# Minibinder design against a TIGR02281 family clan AA aspartic protease

Target sequence, from Hyphomicrobiales: MAELAPGHPAESGHTVALARSQSADFQINTQVNGRSVPMILDTGASAVVLSNEDAKAIGLPVEMIKYTVGIATANGHTKAAEVTLDQIAVGSIVERAVPALIAQPGQLKTSLLGMSFLNRLQSWEVRGDRLVLRGYP

Starting minibinder, 76 residues: MRLSIRGERKGDYLVIRISLDEEDEEEAEEIAEEVRREMSEEFEGRNPAYRGKDFTVELREDEEGFYLEIFIYRRR

Here is the predicted structure of the unmutated complex.
């Protein structure tokens, strides 16, 4: 795993491999609509979830959209906003028109790379301290 | 056995496999049922990843132990 580092994926074609961070999570540098958004892999999250702060920073209209989608969090139930992201990239893997949620201000410190992105891939695997993502050619 | 989770697209459906760190079939089945319940809540919500989709969860066993196999597919 000499080429694996947190947030700095090793690439070969459309395959990306990462190691766990010191916090034991997978920290992934993504590009969302062409803007850098660091995320944490969360296979327990059913969608990509942007923190309100990240969504605002990349130019999404967080004050004008409706927070109507009920979600369960560790703090109980809350409402999130539904959006479709034009593009998410992780290294050479690029997925378009990805469904996502925007959390309320302050509810989420770090955006989550969840199943709405992972389900677009050819395959993905978490095994031990390794994450491997395989995009379509 | 090392714990793992992986997913793969198989045409128009998704297969997710989750290794279980459990050797007792009765306990493994309880885990499967908990997963079924949690996923039912996710699929009944307005989650954009699962809109219009349904799922099944099967408990399986191979040489490495028990695992769950989850199929996610378009609802008819």
């Amino acid at each position: 795993m000499a080429e694996l580092a947190p947030g700095h994926p090793a690439e070969s074609g459309h395959t990306v491999a990462l190691a766990r961070s010191q916090s034991a999570d997978f920290q992934i540098n993504t590009q969302v609509n062409g803007r850098s958004v660091p995320m944490i892999l969360d296979t327990g999250a059913s969608a990509v979830v942007l923190s309100n702060e990240d969504a605002k920073a990349i130019g999404l209209p967080v004050e004008m959209i409706k927070y109507t989608v009920g979600i369960a969090t560790a703090n109980g139930h809350t409402k999130a906003a539904e959006v479709t992201l034009d593009q998410i990239a992780v290294g050479s893997i690029v997925e378009r028109a990805v469904p996502a949620l925007i959390a309320q201000p302050g509810q989420l410190k770090t955006s989550l790379l969840g199943m709405s992105f992972l389900n677009r891939l050819q395959s993905w695997e978490v095994r031990g301290d390794r994450l491997v993502l395989r995009g379509y050619p | 056995m090392r714990l793992s989770i992986r997913g793969e697209r198989k045409g128009d459906y998704l297969v997710i496999r989750i290794s279980l760190d459990e050797e007792d079939e009765e306990e493994a089945e309880e885990i499967a049922e908990e997963v079924r319940r949690e996923m039912s809540e996710e699929f009944e919500g307005r989650n954009p990843a699962y809109r219009g989709k349904d799922f099944t969860v099967e408990l399986r066993e191979d040489e490495e132990g028990f695992y769950l196999e989850i199929f996610i597919y378009r609802r008819r």

The site has two parts. The binder's first strand pairs with the target strand running from Q122 to R127. The binder loop at positions 47 to 51 lies against target S46, A47, E82, L101 and S116. All structures and binding outcomes here come from computation rather than measurement.

## 1. Position 3

The substitution of L to K at position 3 seems to help predicted binding, and it enters the running best. Both residues only graze target V126, R127 and G128, while binder P48 loses contact with target A47. Lysine may suit an exposed loop better, but the contacts do not explain the gain.

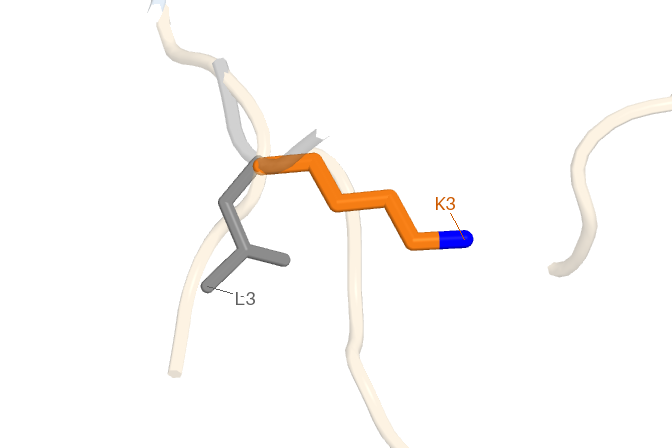
L to K at position 3 has no target residue near enough to draw; close-ups show old side chains gray, new ones orange and target residues blue. These views use one predicted model apiece and draw its polar contacts as dashes; some don't hold up in repeat predictions, and the text doesn't count them.

## 2. Positions 3, 5 and 8

This candidate has K to R at position 3, I to P at 5 and E to Q at 8. According to the prediction, it binds far worse than the running best, with no reliable placement on the target. Binder I5 normally packs against target W124 and V126 and shares a backbone hydrogen bond with V126. Proline lacks a backbone NH and fits strands poorly, making it the leading suspect.

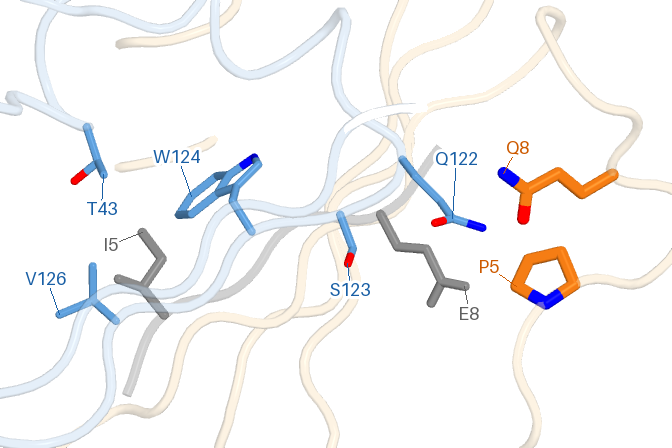
I to P at 5 and E to Q at 8, overlaid on the earlier pose, with target S123, W124 and V126.

## 3. Positions 8, 9, 49 and 51

There is reason to expect that E to D at position 8, R to Y at 9, A to T at 49 and R to E at 51 together make binding much weaker. No dependable pose emerges. The original residues contact target S123, Q122 and Y136, S116, and E82, respectively. Glutamate at 51 would replace the salt bridge to E82 with repulsion, though the other substitutions may contribute.

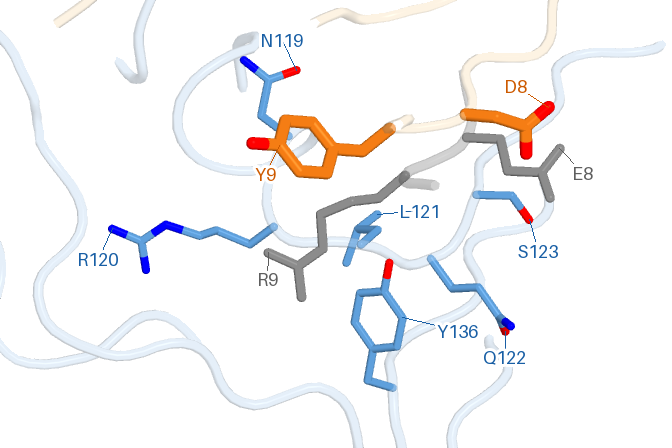
R to Y at 9 and E to D at 8, with target Q122, S123 and Y136.

## 4. Positions 5, 48 and 51

For I to V at position 5, P to L at 48 and R to Y at 51, the predicted change in binding is a decrease. Binder V5 keeps its backbone bond but stops packing on target V126. Binder L48 retains target L101 while losing E82 and P99, and Y51 trades the E82 salt bridge for packing on target S46 and M115. Binder N47 and A49 also lose contacts, so no single loss can be blamed.

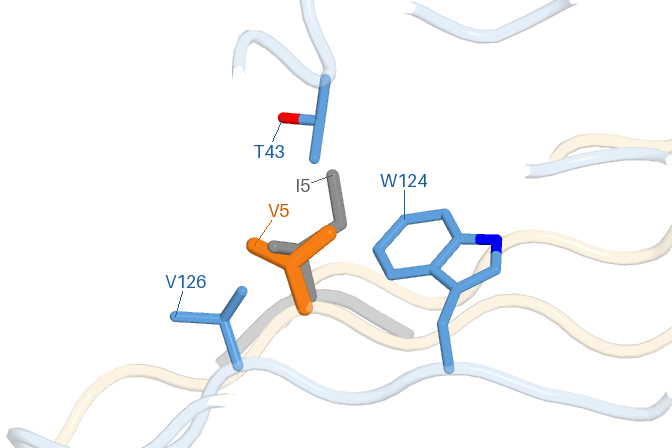
I to V at 5, with target T43, W124 and V126.

## 5. Positions 5, 7, 42 and 50

Combining I to F at position 5, G to V at 7, E to Q at 42 and Y to R at 50 seems to hurt predicted binding badly, leaving the binder's placement uncertain. Binder I5 and G7 pair with the target strand, which larger side chains could crowd. Binder E42 and Y50 both contact target S46, so either part of the site may suffer.

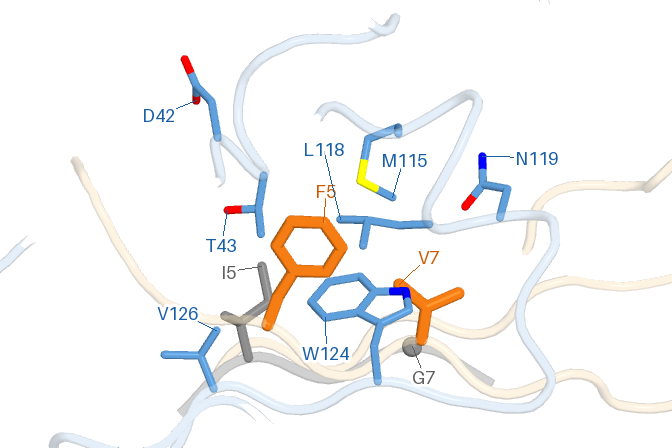
I to F at 5 and G to V at 7, overlaid on the earlier pose, with target M115, N119, W124 and V126.

## 6. Position 7

According to the prediction, G to V at position 7 binds far worse than the running best, again without a credible pose. Binder G7 pairs with target W124 through the backbone, and a branched side chain probably obstructs that close approach. This substitution alone could account for the previous result.

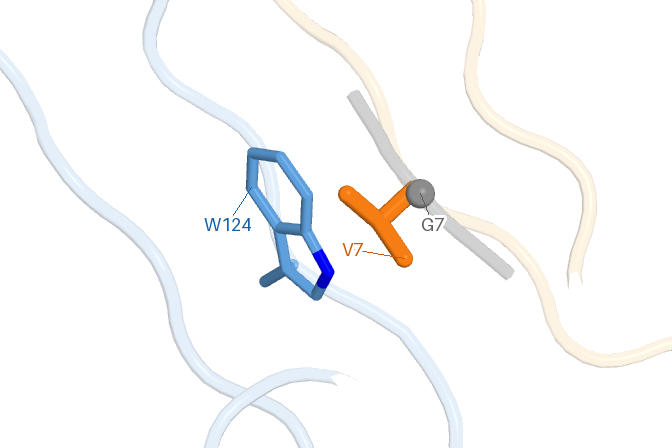
G to V at 7, overlaid on the earlier pose, with target W124.

## 7. Positions 5, 6, 7 and 50

There is reason to expect that I to W at position 5, R to K at 6, G to Y at 7 and Y to W at 50 make binding much weaker. The model finds no convincing arrangement. Large rings at 5 and 7 plausibly crowd target W124, although the substitutions facing target E125 and S46 cannot be cleared.

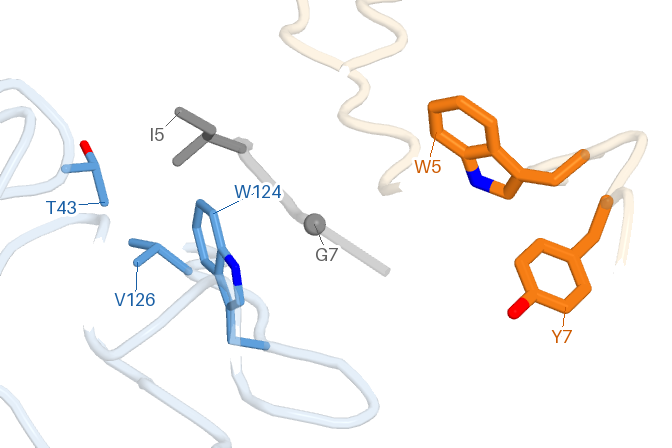
I to W at 5 and G to Y at 7, overlaid on the earlier pose, with target T43, W124 and V126.

## 8. Positions 19, 45 and 48

For S to E at position 19, G to R at 45 and P to I at 48, the predicted change in binding is an increase, and all three join the running best. Binder E19, on the second strand, forms a salt bridge with target R127 where serine had no steady contact. Binder I48 adds target A47 and A100 to the E82, P99 and L101 that proline touched, while R45 only brushes target G70 and H77.

At target S46, binder N47 gains packing and E42 loses its hydrogen bond. Charge pairing and fuller packing are plausible causes, but their shares are unknown.

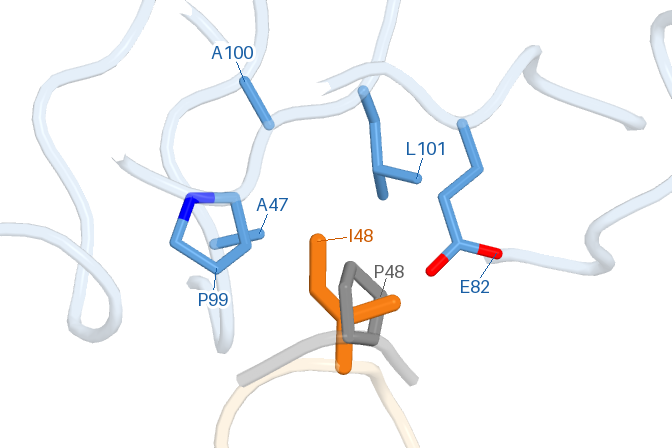
P to I at 48, with target A47, E82, P99, A100 and L101.

## 9. Positions 3, 6, 14 and 42

The combination of K to R at position 3, R to H at 6, L to I at 14 and E to A at 42 seems to hurt predicted binding. Binder H6 still packs on target E125 and I14 on target N119, and only a faint touch between binder 42 and target S46 disappears. Less positive charge beside E125 might matter, but the contacts leave the decline unexplained.

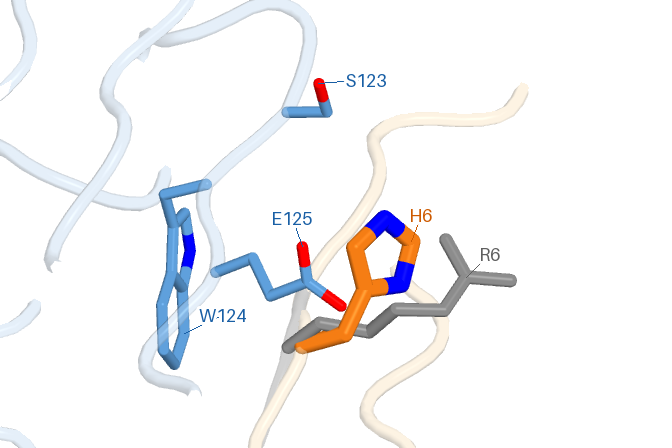
R to H at 6, with target S123, W124 and E125.

## 10. Positions 7, 8, 19 and 48

This candidate has G to P at position 7, E to D at 8, E to S at 19 and I to L at 48. According to the prediction, it binds far worse than the running best and has no settled pose. Proline probably disrupts backbone pairing with target W124. Serine also cannot make the salt bridge to target R127, so the causes are entangled.

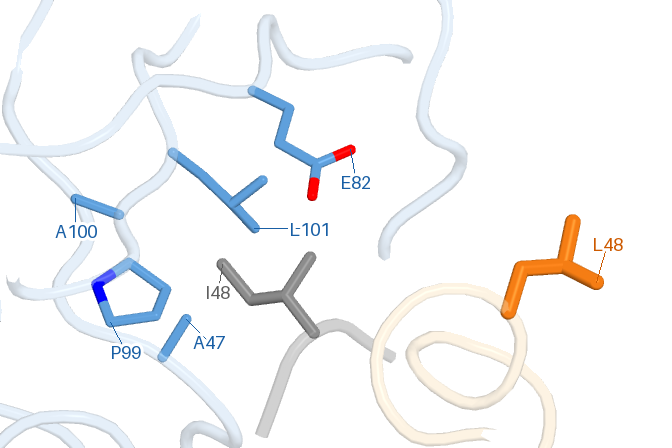
I to L at 48, overlaid on the earlier pose, with target A47, E82, P99, A100 and L101.

## 11. Positions 5, 6, 19 and 47

There is reason to expect that I to L at position 5, R to K at 6, E to K at 19 and N to R at 47 make binding much weaker. No trustworthy complex results. Lysine at 19 would face the like charge of target R127, and arginine may not reproduce binder N47's hydrogen bond to target S46. Neither idea is tested separately.

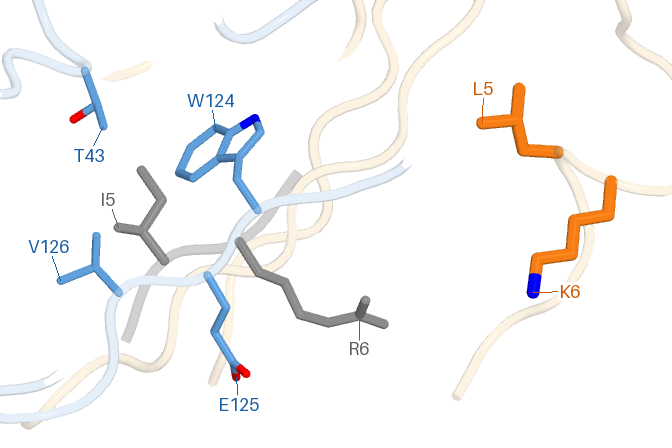
I to L at 5 and R to K at 6, overlaid on the earlier pose, with target W124, E125 and V126.

## 12. Position 14

For L to D at position 14, the predicted change in binding is a decrease. Leucine on the binder's second strand packs against target N119, whereas aspartate hardly reaches it. A short, charged side chain probably covers this surface less well and may also destabilize the strand.

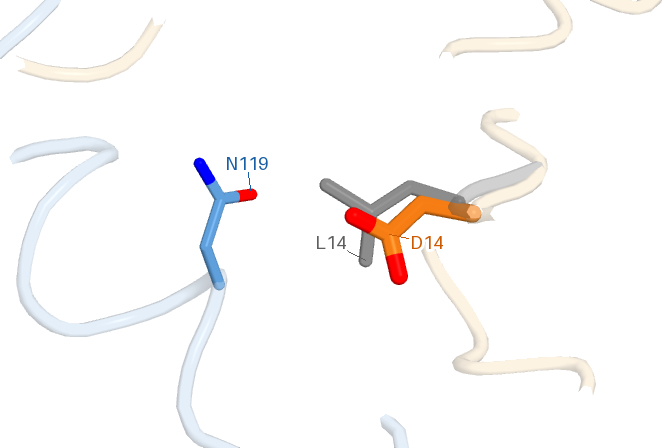
L to D at 14, with target N119.

## 13. Position 19

The substitution of E to P at position 19 seems to hurt predicted binding greatly. The salt bridge to target R127 disappears, and new contacts between binder S4 and target E125 do not compensate. Earlier designs hold their pose with serine here, so proline probably also distorts the binder's strand.

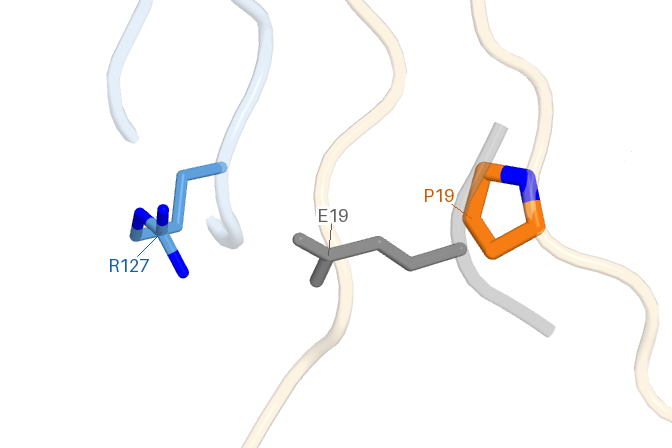
E to P at 19, with target R127.

## 14. Position 7

According to the prediction, G to H at position 7 binds far worse than the running best. Histidine keeps the backbone bond to target W124 and adds hydrogen bonds and packing with N119 and W124, but binder I5 loses target V126. As with valine, a side chain here seems to strain the strand pairing, so extra contacts need not mean a better fit.

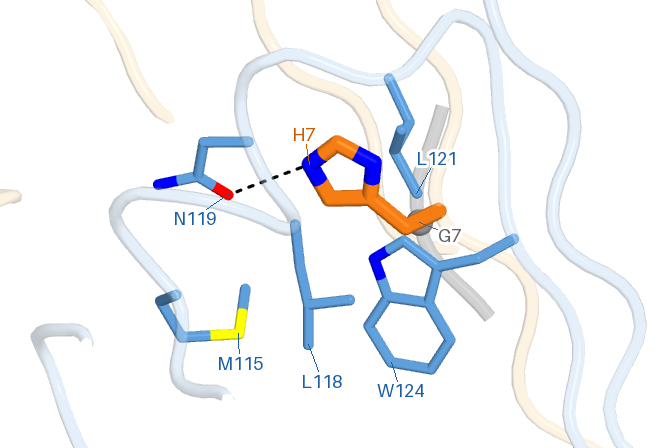
G to H at 7, with target M115, N119 and W124.

## 15. Positions 8, 19 and 45

There is reason to expect that E to L at position 8, E to D at 19 and R to E at 45 make binding much weaker. The pose becomes unreliable. Aspartate keeps its charge but may be too short to reach target R127. The substitutions beside target S123 and near G70 and H77 could also matter.

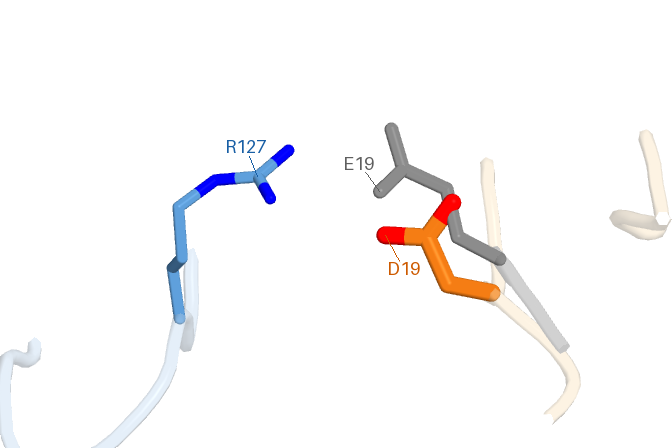
E to D at 19, overlaid on the earlier pose, with target R127.

## 16. Positions 6, 45, 48 and 50

For R to H at position 6, R to I at 45, I to L at 48 and Y to L at 50, the predicted change in binding is a large decrease. Binder H6 stays against target E125, but I45 makes no steady contact and L48 loses target A100. Binder positions 47 and 50 both stop packing on target S46, which suggests a loosened loop.

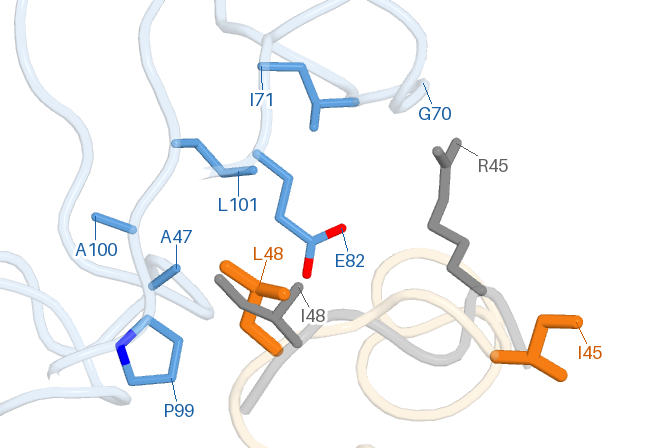
I to L at 48 and R to I at 45, with target A47, G70, A100 and L101.

## 17. Positions 4, 9, 48 and 50

Combining S to D at position 4, R to V at 9, I to A at 48 and Y to S at 50 seems to hurt predicted binding severely, and the pose shifts. Binder A48 and S50 make no steady contact, probably because they are too small. Binder V9 keeps the backbone bond to target Q122 but loses Y136. Although binder D4 gains a hydrogen bond to the backbone of target G128, binder E19 releases target R127 and N47 releases target S46.

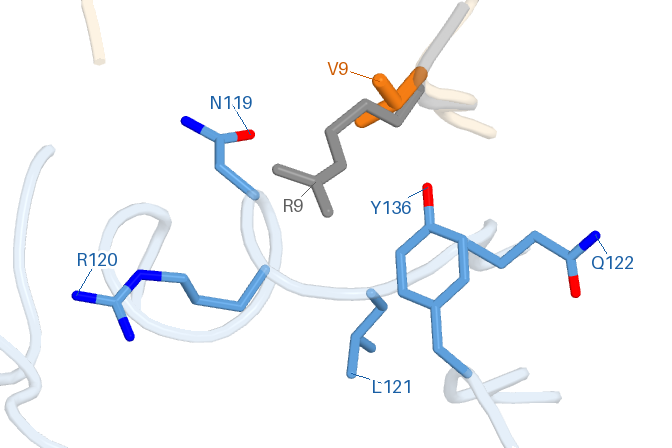
R to V at 9, with target N119, Q122 and Y136.

## 18. Positions 4, 16, 47 and 57

This candidate has S to A at position 4, I to R at 16, N to E at 47 and V to L at 57. According to the prediction, it binds better than the running best, and all four are carried forward. Binder A4 still packs on target R127, and E47 preserves the hydrogen bond and packing with target S46. Binder R16 lightly touches target N119 and W124 as well as M115, while position 57 remains out of contact.

Binder A49 trades packing on target S116 for a backbone hydrogen bond with target S46. That may seat the loop better, though no one substitution can be credited.

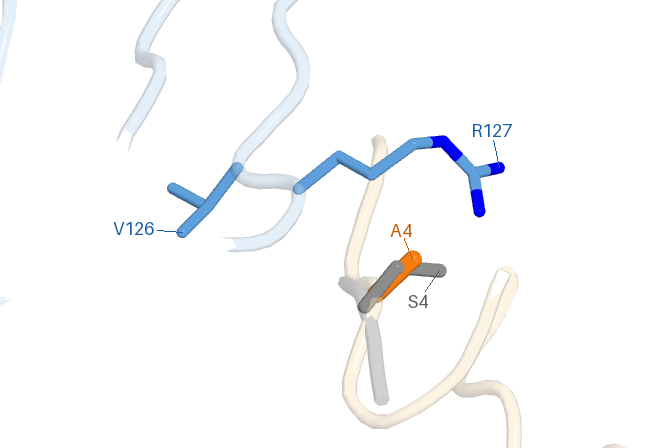
S to A at 4, with target V126 and R127.

## 19. Positions 30, 42 and 66

There is reason to expect that E to R at position 30, E to A at 42 and F to Y at 66 make binding neither stronger nor weaker, so the running best stands. Binder positions 30 and 66 have no steady target contact before or after, and 42 gives up only a marginal touch on target G44. They probably contribute little to the interface.

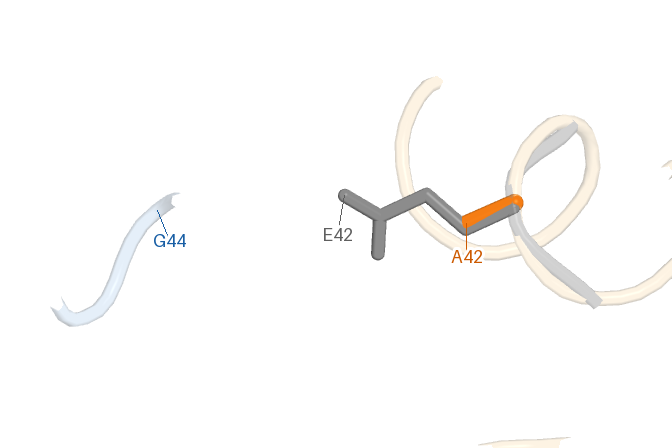
E to A at 42, with target G44.

## The final design

Candidate 18 is the best overall. It carries the substitutions from candidates 1, 8 and 18, has a confidently modelled interface, and is predicted to bind far better than the starting design.

Final sequence: MRKAIRGERKGDYLVRRIELDEEDEEEAEEIAEEVRREMSEEFERREIAYRGKDFTLELREDEEGFYLEIFIYRRR

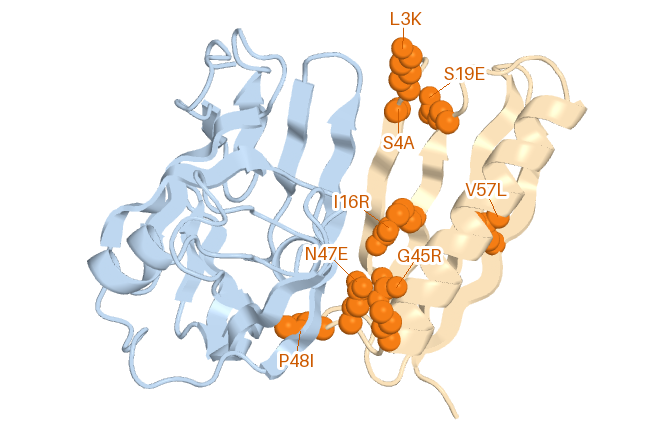
The final complex, with the target pale blue, the binder pale orange and side chains that differ from the start as orange spheres.

## What this target wants

The predictions favor a binder strand whose positions 5, 7 and 9 pair through the backbone with target V126, W124 and Q122. Glycine at 7 has the clearest support, since valine and histidine each cause a large predicted loss alone. Leucine at 14, against target N119, is preferred over aspartate. The best design also has isoleucine at 5 against target W124 and a long arginine at 9 reaching target Y136.

Charge pairing appears favorable, with binder E19 facing target R127, binder R51 facing target E82 and, in the final model, binder R6 bridging to target E125. In the loop, the predictions favor isoleucine at 48 against target A47, P99 and L101, with binder E47, A49 and Y50 gathered around target S46. Most of these preferences rest on combined substitutions and are less certain.

The predictions argue against side chains at 7, proline in the binder's first two strands, charge reversal at 19 or 51, and small residues at 48 and 50.